# Minibinder mutations against a Desulfobulbus alkaliphilus response regulator

The target is a response regulator from Desulfobulbus alkaliphilus.

Target sequence: MRILLVDDEEELVSAMAERLTLRGLSVDWARTAEQALEMVQYRDYEVAVVDIKMPKVSGLELKKRLEAIRPSLRFIFMSGHKSANVLADTQGELSDSNYYLLKPLDINHLLYKINELTSGSGR

Starting binder sequence: PPSPAERRAIARRLERILAEHFGPSGAYPDPPTALVIVLRFRRRNPGASLEDAYRRVIRIVRRVLAR

All structures and outcomes described here come from computation, and none has been measured by experiment.

## Step 1: A27G and I37D

Introduced into the starting binder, our first template, A27G and I37D are a large predicted setback for binding. Binder A27 only grazes target P104, while I37 rests against target E11 and A15. The variant has no reliable modelled pose. Aspartate plausibly suits position 37 poorly, putting negative charge beside E11, though glycine may also loosen the loop.

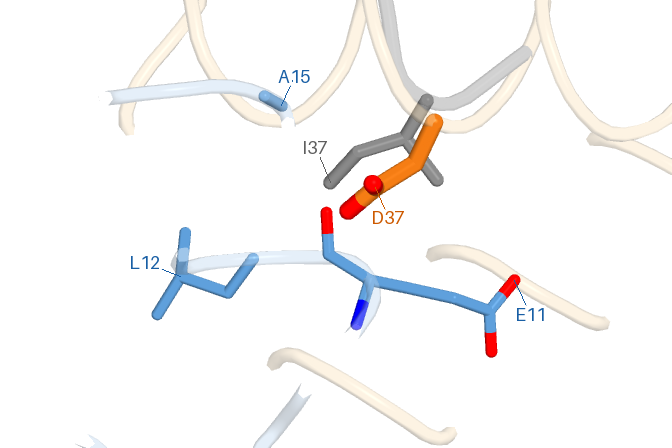
I37D near target E11, L12 and A15, laid onto the template's pose, with the old side chain gray, the new one orange and target residues blue. Each close-up shows one of several predicted models, with close polar atoms joined by dashes; some don't hold up in repeat predictions, and the text doesn't count them.

## Step 2: P29R, D30H, R63K and R67Q

The variant with P29R, D30H, R63K and R67Q is predicted to bind far less tightly than the template. Binder P29 touches target L12, and the other original residues form salt bridges: D30 with target R19, R63 with E9, and R67 with D7, D8 and D51. The variant cannot be placed with confidence. Losing charge at 30 and 67 may be responsible, but no mutation is isolated.

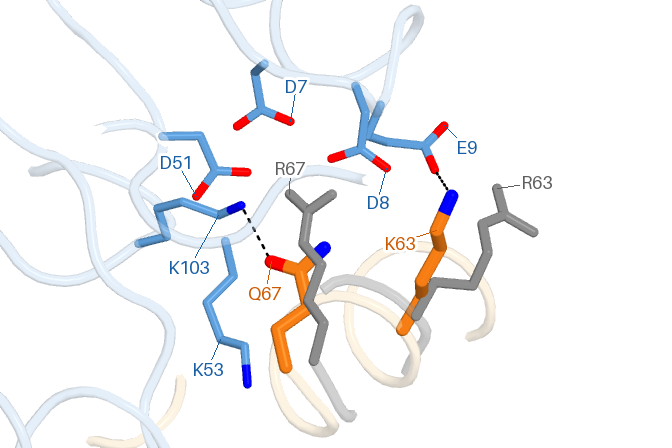
R67Q and R63K with target D7, D8, E9, D51, K53 and K103.

## Step 3: P32L and R56H

When P32L and R56H are introduced, predicted binding improves. Binder L32 lies against target R19 as the proline did, and leucine may suit the second helix better. H56 still touches target E11, with a hydrogen bond replacing the salt bridge. Binder R44 now pairs with E11, while I37 loses contact with it. Both mutations enter the template, and they share the credit.

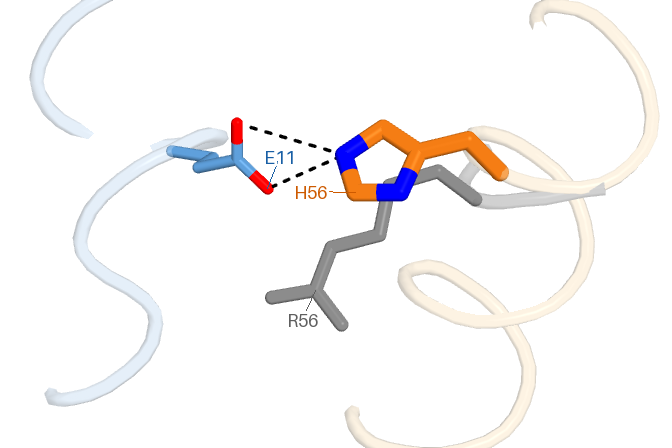
R56H beside target E11.

## Step 4: S25W and I37H

Consider S25W and I37H, which together greatly worsen predicted binding. In the template, binder S25 brushes target K82, and I37 sits against target L12 and A15. No dependable pose emerges for the variant. A polar ring may fit that nonpolar patch badly, or tryptophan may be too bulky for the loop.

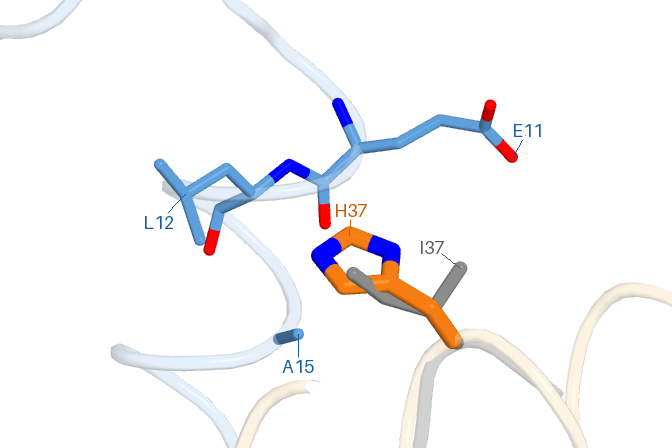
I37H laid onto the template's pose, with target E11, L12 and A15.

## Step 5: S25N, D30S, L65A and R67I

For the variant with S25N, D30S, L65A and R67I, we'd expect binding far weaker than the template's. Binder D30 pairs with target R19 and hydrogen-bonds to the backbone at L105 and I107. Binder R67 bridges to the target's aspartate cluster, L65 touches target G80, and S25 makes little contact. The variant's placement is uncertain, possibly because neither serine nor isoleucine can supply the lost salt bridges.

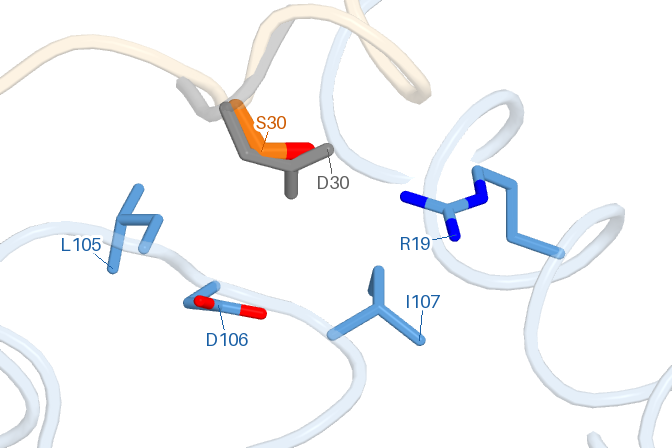
D30S laid onto the template's pose, with target R19, L105, D106 and I107.

## Step 6: Y28F and L32D

In this binder, Y28F and L32D are a predicted setback for binding. Binder Y28 skims target P104 and L105, and F28 settles more firmly against L105. D32 touches target R19 as leucine did, but gains no salt bridge despite its charge. The contacts do not explain the decline, although aspartate's low helix propensity could contribute.

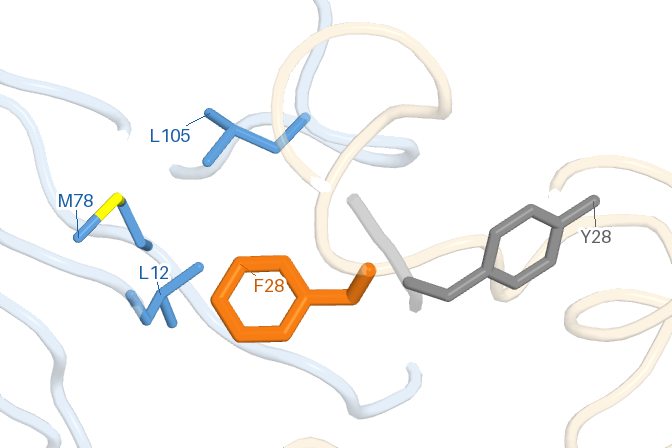
Y28F with target L12, M78 and L105.

## Step 7: I37K and R44Y

The complex with the I37K and R44Y variant is computed to be much weaker than the template's. Lysine puts a charge where binder I37 meets target L12 and A15, and tyrosine cannot reproduce R44's salt bridge with target E11. With no trustworthy pose, either could be the cause.

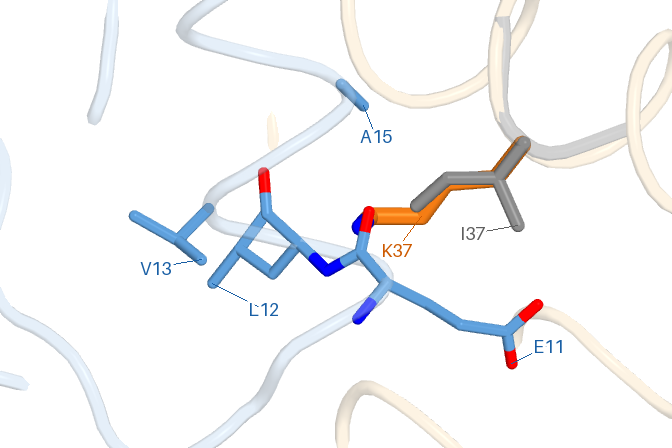
I37K laid onto the template's pose, with target E11, L12, V13 and A15.

## Step 8: D30I, I37R, R63Y and R67K

When D30I, I37R, R63Y and R67K are introduced, predicted binding is greatly weakened. The mutations remove the binder charges facing target R19 and E9, and add one at the nonpolar patch of target L12 and A15. K67 stays positive but lacks arginine's broad guanidinium group for engaging the target's aspartates. The pose is unresolved, so these explanations remain inferences.

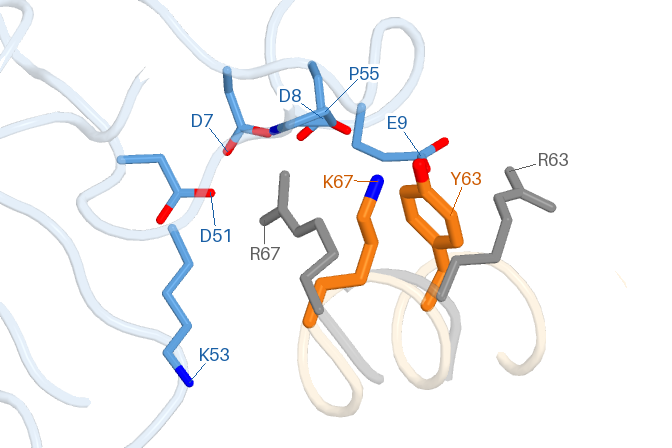
R67K and R63Y laid onto the template's pose, with target D7, D8, E9, D51, K53 and P55.

## Step 9: Y28F, L32T and R44Q

Consider Y28F, L32T and R44Q, which sharply worsen binding in the model. Binder F28 fits against target L12, K103 and P104, and T32 adds a hydrogen bond to target R19. However, R19 loses its salt bridge with binder D30 and its hydrogen bond with T33, and Q44 gives up the pairing with target E11. These polar losses probably outweigh the added packing.

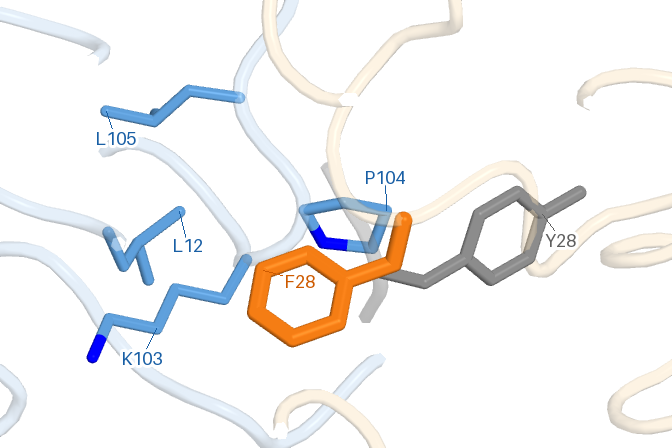
Y28F with target L12, K103, P104 and L105.

## Step 10: G23A, V61F and L65R

For the variant with G23A, V61F and L65R, we'd expect binding stronger than the template's. Binder F61 reaches target L12 and P104, where valine had no lasting contact. Whereas L65 touched target G80, R65 lies against P104 and hydrogen-bonds to the backbone of H81 and K103. Position 23 stays off the interface.

The longer side chains appear to more than offset the loss of binder D30's hydrogen bond to target I107, T33's to R19, and R67's salt bridge with D7. This variant becomes the template.

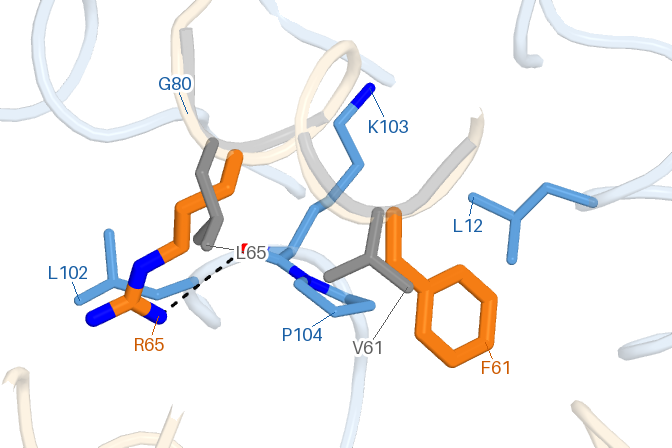
L65R and V61F with target L12, G80, L102, K103 and P104, the old binder laid onto the new pose.

## Step 11: D30L and R65W

Introduced into the template, D30L and R65W are a major setback for predicted binding. Binder L30 spreads along target P104 to I107 but forfeits the salt bridge with R19. W65 keeps the backbone bond to target H81 and leans on H81 and K103, yet loses the hydrogen bond to K103. Binder residues 29, 64 and 65 all leave target P104. New nonpolar contact seems a poor substitute for these interactions.

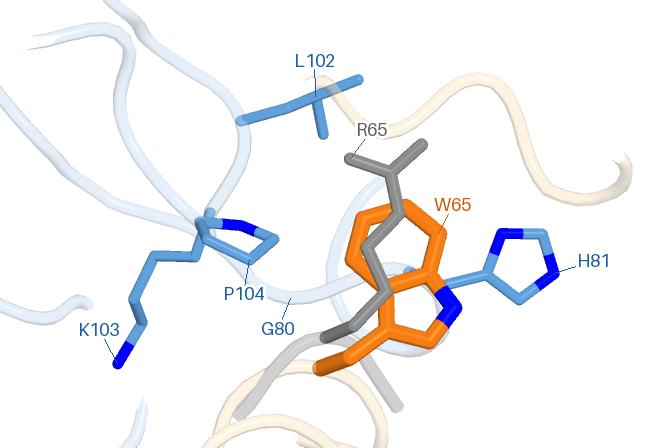
R65W with target G80, H81, L102, K103 and P104.

## Step 12: R40L, R63Q, A66V and R67E

The variant with R40L, R63Q, A66V and R67E is predicted to bind far less tightly than the template. Binder R40 engages target S14 and E18, R63 pairs with E9, and R67 with D8 and D51, while A66 is marginal. No convincing pose is found. Stripping positive charge from this acidic surface, and reversing it at 67, is a likely reason.

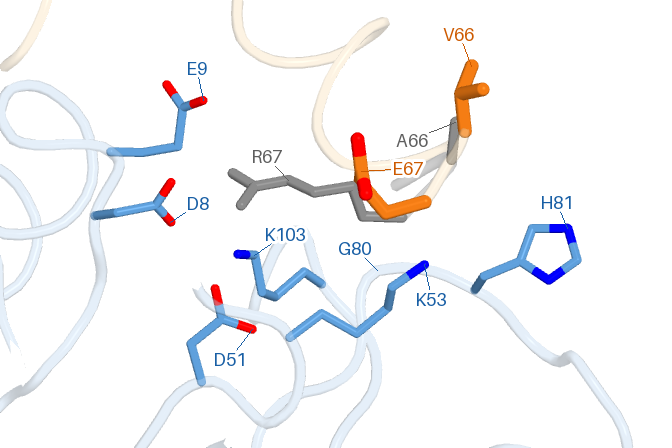
R67E and A66V with target D8, E9, D51, K53, G80, H81 and K103.

## Step 13: D30E and F61I

When D30E and F61I are introduced, computed binding weakens greatly. Binder E30 preserves the contacts with target R19 and I107 but sits near the like-charged D106. I61 loses target L12 and scarcely reaches P104, and binder R65 loses its hydrogen bond to target K103. The missing ring may matter more, since the original D30 has also been modelled close to D106, but the effects are not separated.

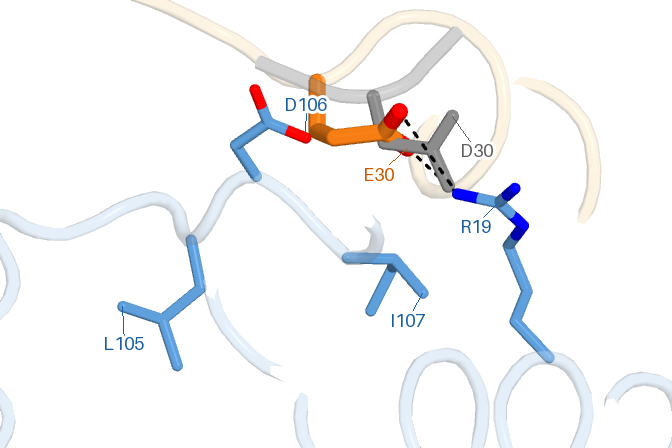
D30E with target R19, L105, D106 and I107.

## Step 14: A19R, E20A and P24G

Consider A19R, E20A and P24G, which leave predicted binding about the same. None of these binder positions holds a contact with the target before or after. Elsewhere, binder R65 gains packing against target H81 and I60 loses it against E9. The template is kept unchanged.

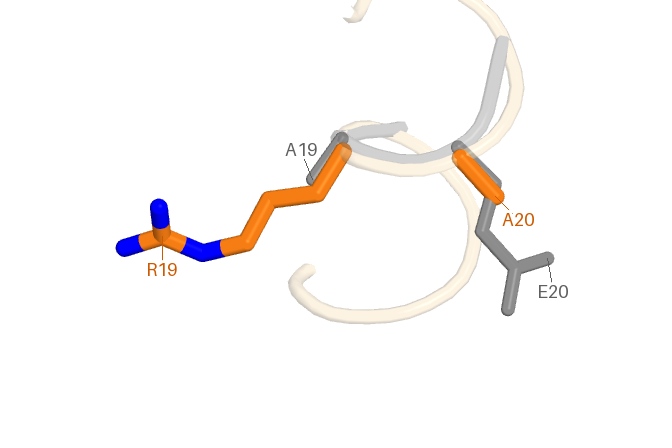
A19R and E20A, with no target residue close enough to draw.

## Step 15: H21V, P24G, S25D and A27P

For the variant with H21V, P24G, S25D and A27P, we'd expect binding stronger than the template's. Binder positions 25 and 27 previously had no stable contact. Now D25 touches and hydrogen-bonds to target H81, and P27 just reaches target L102, while V21 and G24 stay clear.

Binder D30 regains its hydrogen bond to target I107, R65 rests on H81, and R67 on K53. Aspartate is a good acceptor for histidine and proline may steady the loop, though neither is tested alone. All four mutations join the template.

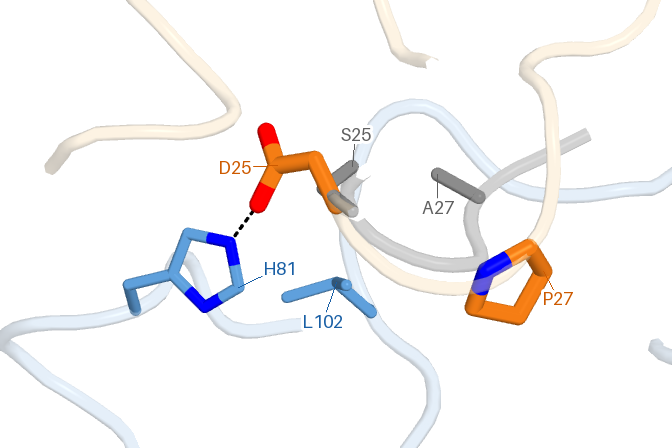
S25D and A27P with target H81 and L102.

## Step 16: L32Y, T33A and F61I

In this binder, L32Y, T33A and F61I are a large predicted setback for binding. Binder L32 lies along target R19, T33 hydrogen-bonds to R19 and touches A15, and F61 covers target P104. The variant's position cannot be modelled reliably. Alanine lacks the hydroxyl, isoleucine has less reach, and tyrosine may crowd R19, so each could contribute.

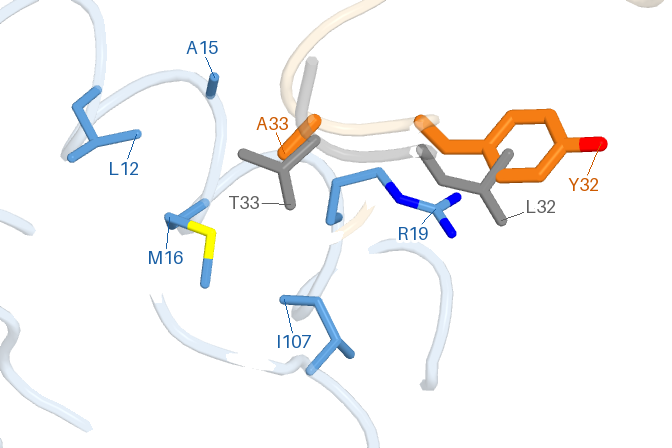
T33A and L32Y with target L12, A15, M16, R19 and I107.

## What this target wants from a binder

The best design is the template from step 15, which combines the mutations of steps 3, 10 and 15. It has a confidently modelled interface and is predicted to bind far better than the starting binder.

Final binder sequence: PPSPAERRAIARRLERILAEVFAGDGPYPDPLTALVIVLRFRRRNPGASLEDAYRHVIRIFRRVRAR

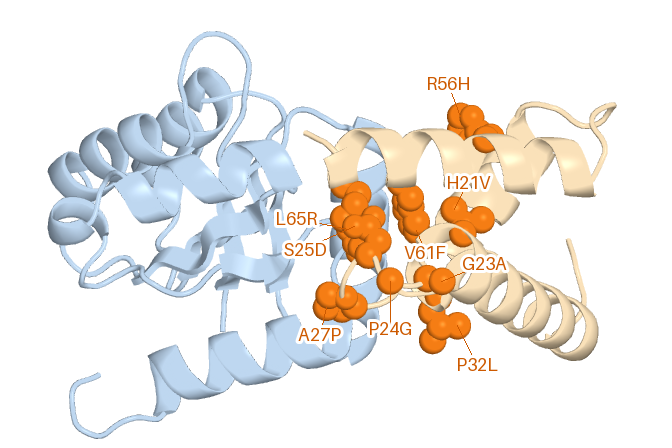
The whole final complex, with the target pale blue, the binder pale orange and side chains that differ from the start as orange spheres.

The predictions favor positive charge facing the target's acidic surface: binder R40 at target E18, R44 at E11, R63 at E9, and R67 at D8 and E9. Position 56 can serve E11 with a hydrogen-bonding histidine. Target R19 is best met by binder D30 for charge, T33 for a hydrogen bond and L32 for packing.

They also favor nonpolar side chains at binder 36 and 37 over target A15, and at 60 and 64 near target E9. Around target P104 and H81, the preferred combination is an aromatic ring at binder 61, a long hydrogen-bond donor at 65 and a short acceptor at 25.

The predictions argue against polar or charged residues at binder 37, replacing D30 or the interface arginines at 40, 44, 63, 65 and 67, shrinking F61, and trading salt bridges for nonpolar bulk. Every step changes several residues, so these preferences rest on combinations and not on isolated mutations.